# Tuning an antibody interface against an archaeal thioredoxin

The target is an archaeal thioredoxin: MEELMRKIPGEEKTGWPNEPIPITDETFQETVQRYPLVVIDCWAPWCAPCLMIAPIIEEMAKDYTGKIVFGKLNTDEAQGIAMKYGIMSIPTLLIFKNGKLVDQSIGAMPRQMLEPKIMKYL

The starting antibody Fv, with VH and VL each numbered sequentially: VH: EVQLVQSGAEVKKPGSSVKVSCKASGGTLSRRTISWVRQAPGQGLEWMGGINLILGTANYAQKFQGRVTITADESTSTAYMELSSLRSEDTAVYYCARASGLSNGADIWGQGTLVTVSS VL: NFMLTQPHSVSESPGKTVTISCTRSSGNIGFNQVYWYQQRPGSAPTTVIYRDDERPSGVPDRFSGSIDSSSNSASLTISGLKTEDEADYYCQSFDGSLNIWVFGGGTKLTVL

In silico complex, binder last:
Amino acid sequence: MEELMRKIPGEEKTGWPNEPIPITDETFQETVQRYPLVVIDCWAPWCAPCLMIAPIIEEMAKDYTGKIVFGKLNTDEAQGIAMKYGIMSIPTLLIFKNGKLVDQSIGAMPRQMLEPKIMKYL
Amino acid sequence: EVQLVQSGAEVKKPGSSVKVSCKASGGTLSRRTISWVRQAPGQGLEWMGGINLILGTANYAQKFQGRVTITADESTSTAYMELSSLRSEDTAVYYCARASGLSNGADIWGQGTLVTVSS
Amino acid sequence: NFMLTQPHSVSESPGKTVTISCTRSSGNIGFNQVYWYQQRPGSAPTTVIYRDDERPSGVPDRFSGSIDSSSNSASLTISGLKTEDEADYYCQSFDGSLNIWVFGGGTKLTVL
């Protein structure tokens, strides 16, 4: 037991993220396939509505640890994924279940409106 | 340069159906949302619904739920809107519009298709 | 859901500036981006402002868009008015909870 923990530090620590994780073109596919429910927040630094929902995404990542993994994808930097999914309006949430896109949420809204749209896929 | 070219004007009887086409010329509908918006004579713009070609799902305004069907054929770059159980109040110009990305608003509009519903 | 309210009509002289308002009835105007469409008589709409304040290629820079969070409204401003600007103007936003487009009622601009 202790020898295995010493070989790969961090792999046994959490199992699941408790905060939104950064997503790039290179990490996207592994992330959405690794966890049963992944929500990708597509944003950019210049996007005021994106900044309005960022605290909501952070709260939900913490509250749903072990159930939902939240990612943040900067569309200025991850243009390959933005093009693949036609992301031309932000904020956009992409909802992946078992590696497959099953839904999206476009625009900012209060948590009480956003949360049910995601929770239906638990 | 992408253009949306719609089918020609139609005259229909009450109770029938109409299917309007919208073809992308000089481009594709792939990874886009195509919305349908109508305008009755002398009235404003009214959103009817749209199809998300990434998800392959359509969404409709509540007013038209059950009477409108929106589809697309990506191999021909053509979207379709079918409105059933037509009434005289459905007399309008019907526009298709390509949404900028995943459907916040239009960047390209079709030329419009007049549908006249009369006895 | 929410409504977008525009004045029914506005008028102004050539060379002057006009501002057309678009007020959101509930929720926050900043929740979703606002688009503006121009429709000349007998013609299809064309997009003149997208994503609050951006102009498509070919739209003159005398067209500008803005958002005012304190009044919960968007505005289209047209400076250096020309007679060709006479048209109906519609604002539009998106209701993300219902996944619907919401249009304003439209504003008839007359250039006298």

All structures and binding outcomes here are computed predictions, not laboratory measurements.

## The VL loops and their VH neighbours

Round 1 makes two VL substitutions, Q to D at position 33 and G to P at position 96. Predicted binding is reduced. In the starting design, VL Q33 grazes target S89 and I90, while the backbone of VL G96 hydrogen-bonds to target K117. Proline restricts backbone shape and could disturb that bond, but the variant has no reliable pose, and either change could be responsible.

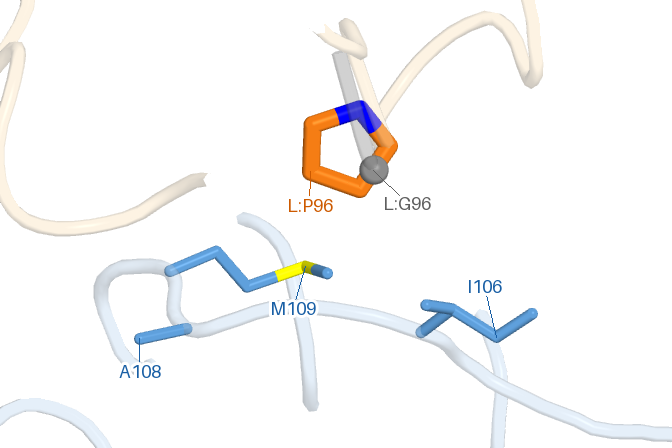
VL G to P at position 96 near target I106, A108 and M109, with the old side chain gray, the new one orange and target residues blue. In every panel, a dashed line is a polar contact in that particular model; the text goes by what most predictions agree on, which may be fewer bonds.

Round 2 pairs S to F at VH position 103 with F to M at VL position 31, and computed binding goes down. VH S103 only brushes target I106, whereas VL F31 rests against target M52, A108 and P110. Flexible methionine may cover that nonpolar patch less well than a ring, or the new VH ring may not fit. The variant's placement is too uncertain to tell.

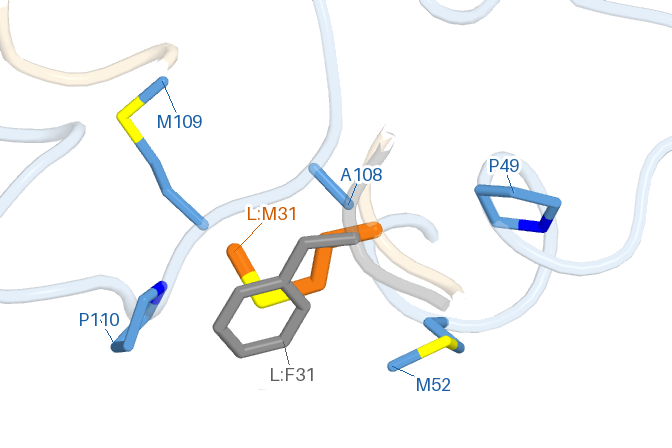
VL F to M at position 31, overlaid on the earlier pose beside target M52, A108 and P110.

In round 3, VL takes Q to L at position 33 and S to T at position 97. The modelled interface deteriorates. Both original residues make only glancing contact, Q33 with target S89 and I90, and S97 with target M109, M113 and K117. Leucine offers the target's S89 hydroxyl no polar partner, though without dependable new contacts the cause stays open.

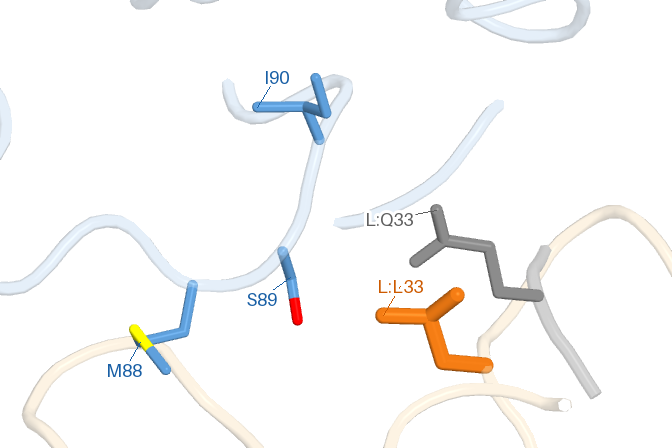
VL Q to L at position 33 beside target M88, S89 and I90.

Round 4 tries G to L at VH position 101 with N to S at VL position 32. Predicted binding falls. VH G101 skims target G86 and M88, and VL N32 skims target I106 and G107. Leucine may crowd the first site, or serine may fall short of the second, but the model cannot place the variant with confidence.

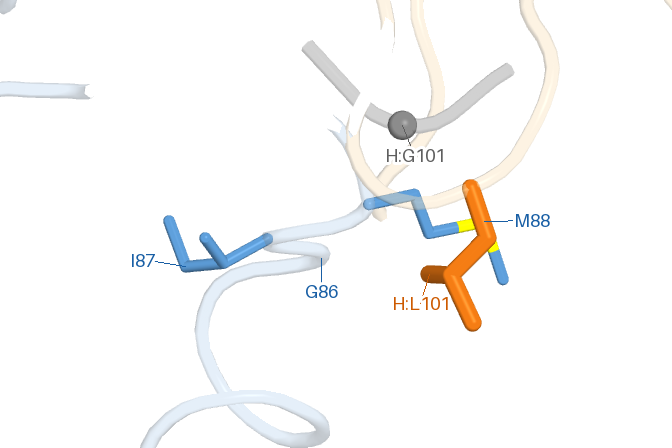
VH G to L at position 101, overlaid on the earlier pose near target G86, I87 and M88.

Round 5 combines R to L at VH position 31 with G to M at VL position 96, and computed binding drops. VH R31 sits at the fringe of target M83 and K84. No trustworthy pose emerges, but as with proline, replacing VL G96 may disfavor the loop shape that presents its backbone to target K117.

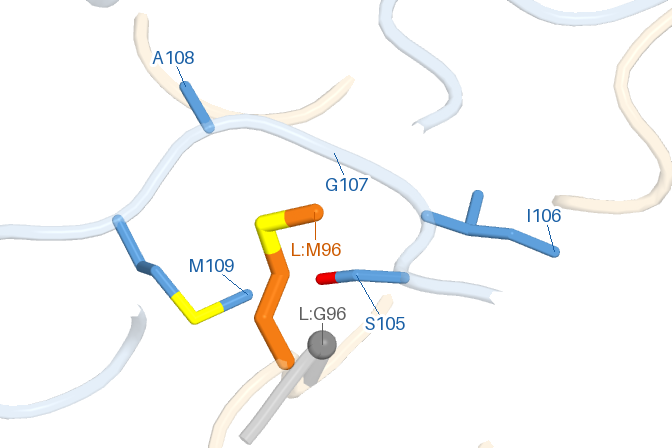
VL G to M at position 96, overlaid on the earlier pose near target I106, A108 and M109.

## CDR-H3 and the target loop around G86

Round 6 brings G to F at VH position 101 and G to R at VL position 30. Predicted binding is reduced, so the starting design remains the current lead. Both glycines approach the target lightly, the first at G86 and M88, the second at P49. Large side chains could cause crowding or alter the loops, although the new arrangement is unresolved.

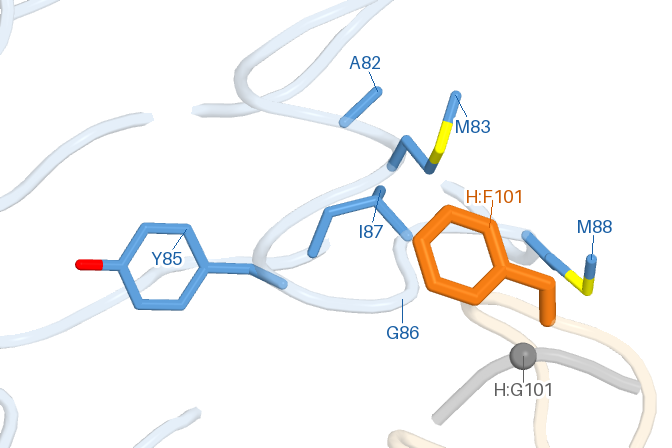
VH G to F at position 101, overlaid on the earlier pose near target M83, G86 and M88.

Round 7 changes L to S at VH position 102 and F to V at VL position 94. The modelled interface improves, and both substitutions enter the current lead. VH L102 lies against target I87 and Q104; S102 trades that packing for a backbone-to-backbone hydrogen bond with target G86. Meanwhile, VL V94 gives up the ring's contact with target I106 and finds no steady replacement. The smaller serine plausibly lets CDR-H3 settle against the target loop, though this round cannot separate the two effects.

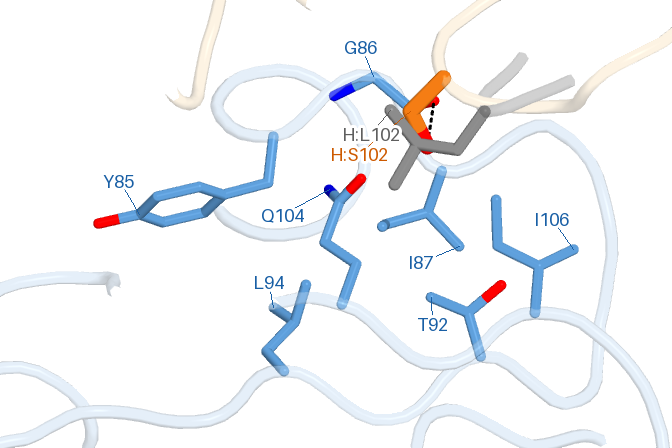
VH L to S at position 102 with target G86, I87 and Q104.

Round 8 tests G to P at VH position 101 and N to D at VL position 32. Computed binding goes down sharply. In the current lead, VL N32 hydrogen-bonds to the backbone of target I106, and aspartate lacks asparagine's donor group. Proline could also distort CDR-H3 right beside its bond to target G86. With no reliable pose, both explanations are inferences.

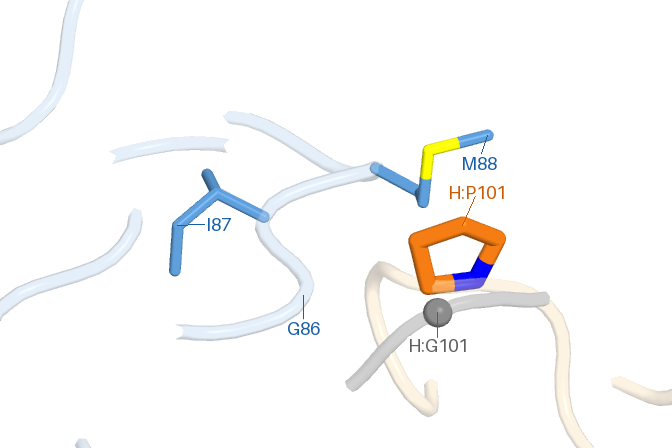
VH G to P at position 101, overlaid on the earlier pose beside target G86, I87 and M88.

Round 9 couples A to D at VH position 99 with N to D at VL position 32. Predicted binding is greatly reduced, and the pose is uncertain. VH A99 has no consistent target contact, so a charge there might act through loop structure. Two large losses sharing VL D32 suggest that the bond to target I106 matters in this lead, but neither isolates that substitution.

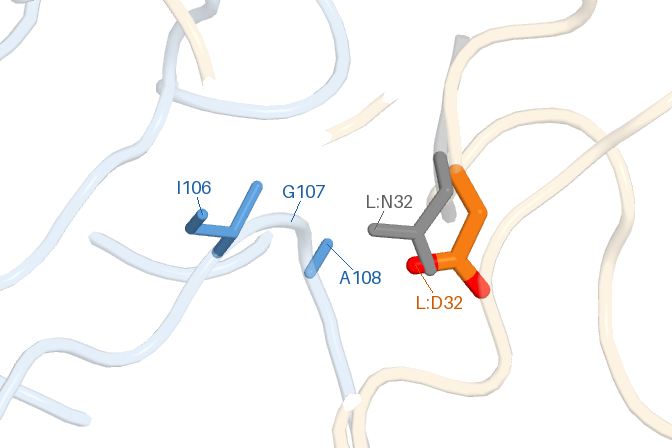
VL N to D at position 32, overlaid on the earlier pose beside target I106, G107 and A108.

## CDR-L1 and the patch around target M52

Round 10 makes a single substitution, F to W at VL position 31. Predicted binding is greatly improved, and W31 joins the current lead. Both rings lie against target M52, A108, M109 and P110, and both residues form a backbone-to-backbone hydrogen bond with target A108. Since the partners are unchanged, the likely explanation is fit: tryptophan's larger ring system can cover more of the same hydrophobic surface.

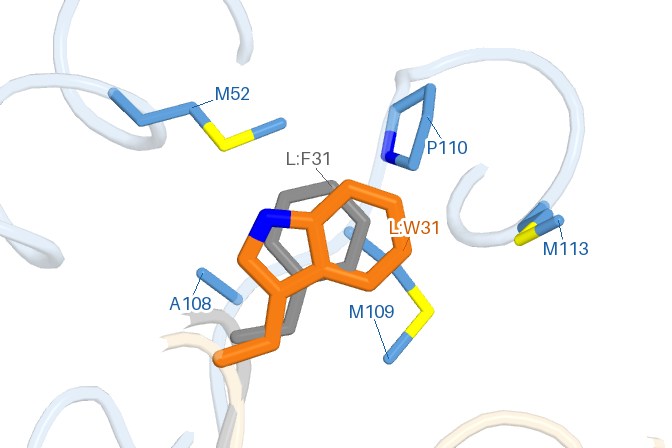
VL F to W at position 31 with target M52, A108, M109 and P110.

Round 11 introduces S to A at VH position 100 and W to F at VL position 31. The modelled interface deteriorates markedly. Either VH residue only grazes target M88, while VL F31 keeps the backbone bond but here loses packing against target M109. Given round 10, the smaller ring probably accounts for most of the decline.

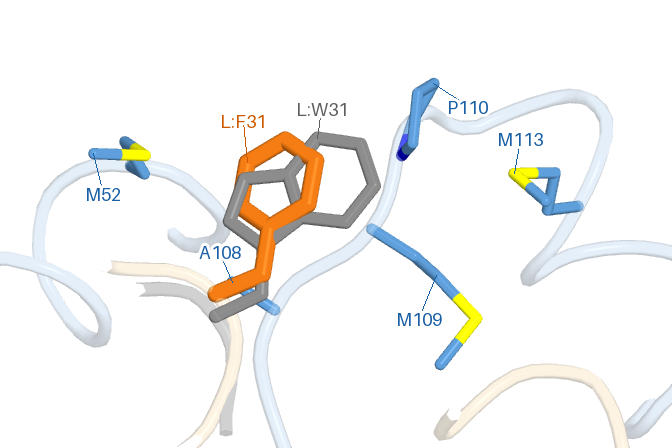
VL W to F at position 31 beside target M52, A108, M109 and P110.

In round 12, VL receives W to F at position 31 and V to F at position 94, and computed binding goes down. This time F31 loses target P110, while F94 gains packing against target I106 and VH L55 picks up target Q104. The decline is milder than in round 11, suggesting that a ring at position 94 partly offsets the loss of tryptophan.

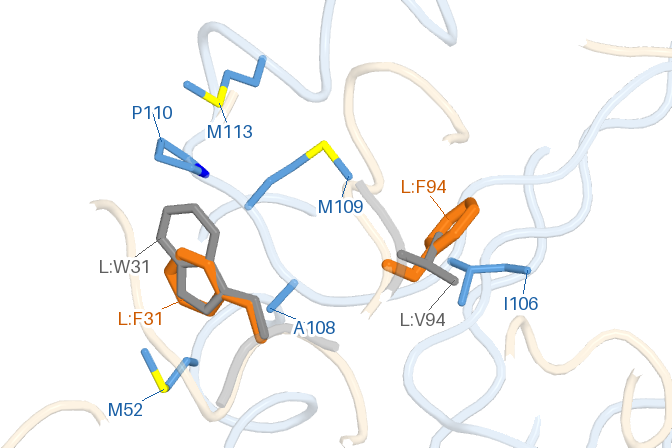
VL W to F at position 31 and V to F at position 94, with target M52, I106, M109 and P110.

## Polar contacts around target S89

Round 13 sets S to P at VH position 102 alongside Q to R at VL position 33. Predicted binding falls steeply. In the current lead, VH S102 hydrogen-bonds to target G86 and Q104, and VL Q33 leans on target S89. Proline has neither a backbone NH nor a hydroxyl, and arginine adds length and positive charge. Either could disrupt this region, but the variant yields no dependable pose.

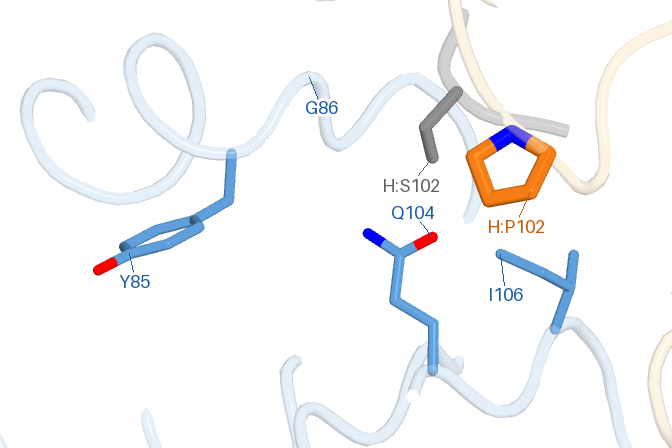
VH S to P at position 102, overlaid on the earlier pose near target G86 and Q104.

Round 14 changes Q to E at VL position 33 and V to F at VL position 94. Computed binding goes up, and both pass into the current lead. E33 turns simple packing against target S89 into a hydrogen bond, a natural pairing of carboxylate and serine, while F94 covers target I106.

The neighbours shift too. VH L55 gains packing against target Q104, and VH S102 exchanges its bond to Q104 for further bonds to the target backbone at G86 and M88. The bonds from VH N104 to target S89 and from VL N32 to target I106 disappear. The net gain cannot be assigned to either substitution alone.

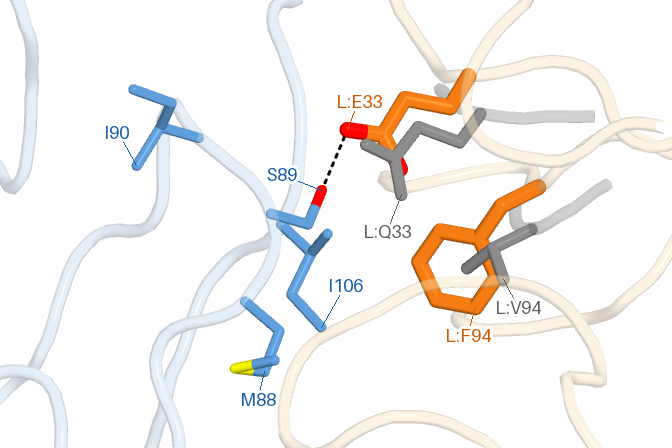
VL Q to E at position 33 and V to F at position 94, with target M88, S89, I90 and I106.

## CDR-H1 beside target M83

Round 15 swaps R to K at VH position 31. Predicted binding is essentially unchanged, so the current lead keeps arginine. Lysine preserves the hydrogen bond to the backbone of target M83 and adds packing against target K84. Elsewhere, VH S102 trades bonds to target G86 and M88 for one to Q104, while VH N104 and VL E33 gain contact with target S89. These shifts may roughly cancel.

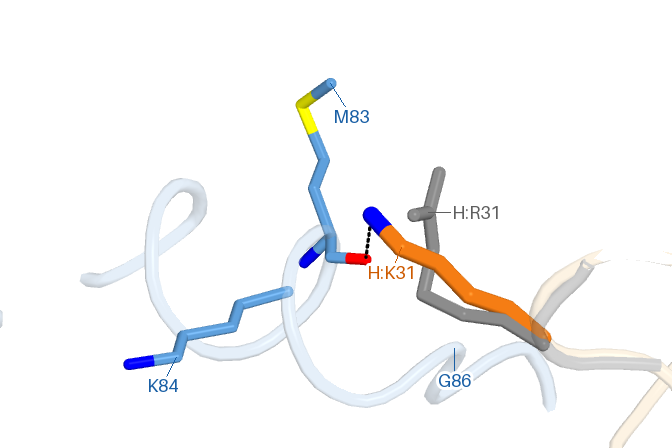
VH R to K at position 31 near target M83, K84 and G86.

With R to T at VH position 31 in round 16, computed binding holds about level, and the current lead stands. The shorter threonine loses the bond to target M83 and merely brushes target K84 and G86. VH S102 also loses its bond to target M88. The M83 bond appears to contribute little, perhaps because water can readily replace it.

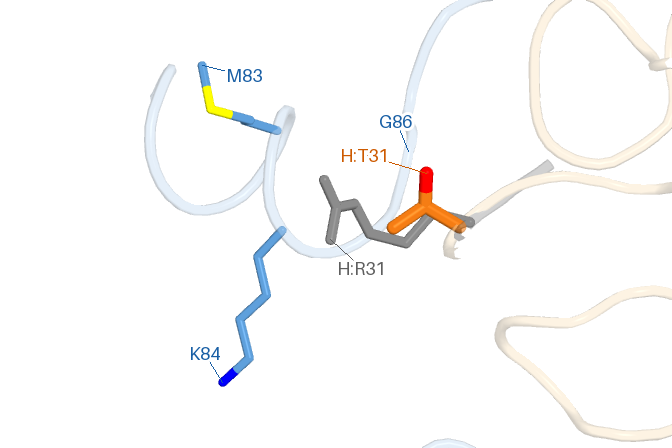
VH R to T at position 31 near target M83, K84 and G86.

## The VL side chains facing target M52 and I106

Round 17 makes W to V at VL position 31 and F to I at VL position 94. The modelled interface deteriorates severely, and neither substitution is kept. Both replacements are hydrophobic, but these short, branched side chains probably cannot span the patch around target M52 or reach target I106 as the rings do. The variant cannot be placed reliably enough to check.

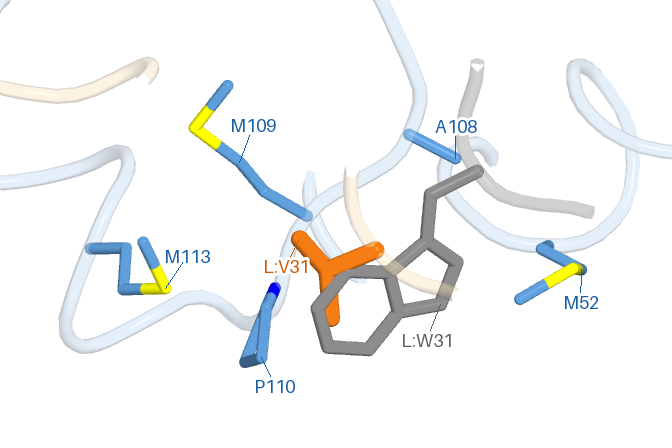
VL W to V at position 31 with target M52, A108, M109 and P110.

## The whole interface

The best design overall comes from round 14, with a confidently modelled interface and far better predicted binding than the start. It differs by L to S at VH position 102, F to W at VL position 31 and Q to E at VL position 33. VL position 94 ends as it begins, with phenylalanine.

Its sequence: VH: EVQLVQSGAEVKKPGSSVKVSCKASGGTLSRRTISWVRQAPGQGLEWMGGINLILGTANYAQKFQGRVTITADESTSTAYMELSSLRSEDTAVYYCARASGSSNGADIWGQGTLVTVSS VL: NFMLTQPHSVSESPGKTVTISCTRSSGNIGWNEVYWYQQRPGSAPTTVIYRDDERPSGVPDRFSGSIDSSSNSASLTISGLKTEDEADYYCQSFDGSLNIWVFGGGTKLTVL

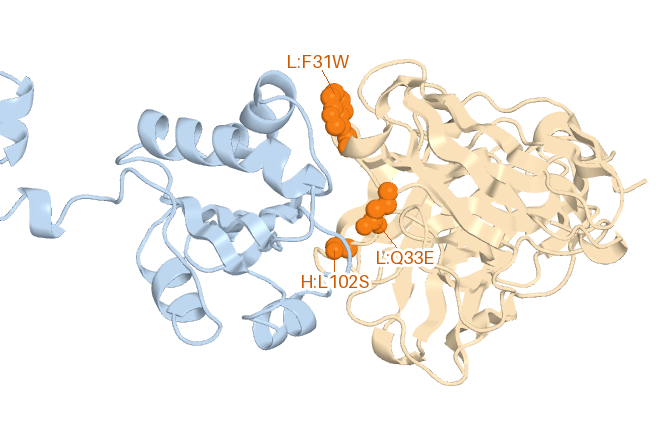
The final complex, with the target pale blue, the binder pale orange and side chains that differ from the start as orange spheres.

Against this thioredoxin, the predictions favor broad aromatic packing beside a close polar fit. The clearest preference is tryptophan at VL position 31, over target M52, A108, M109 and P110. Paired substitutions also support a small polar serine at VH position 102 against the target backbone from G86 to S89, glutamate at VL position 33 to bond with target S89, and phenylalanine at VL position 94 over target I106.

Several unvaried residues complete the modelled interface: VH I54 rests on target Y85, VH L55 on target L101, D103 and Q104, and hydrogen bonds link VH N52 to target Q104 and VL R51 to the backbone of target M88. VH position 31 is tolerant, accepting arginine, lysine or threonine.

The predictions disfavor shrinking VL W31. More tentatively, since these changes appear only in pairs, they argue against replacing the glycines at VH position 101 and VL position 96, against proline at VH position 102, against aspartate or serine at VL position 32, and against aspartate, leucine or arginine at VL position 33.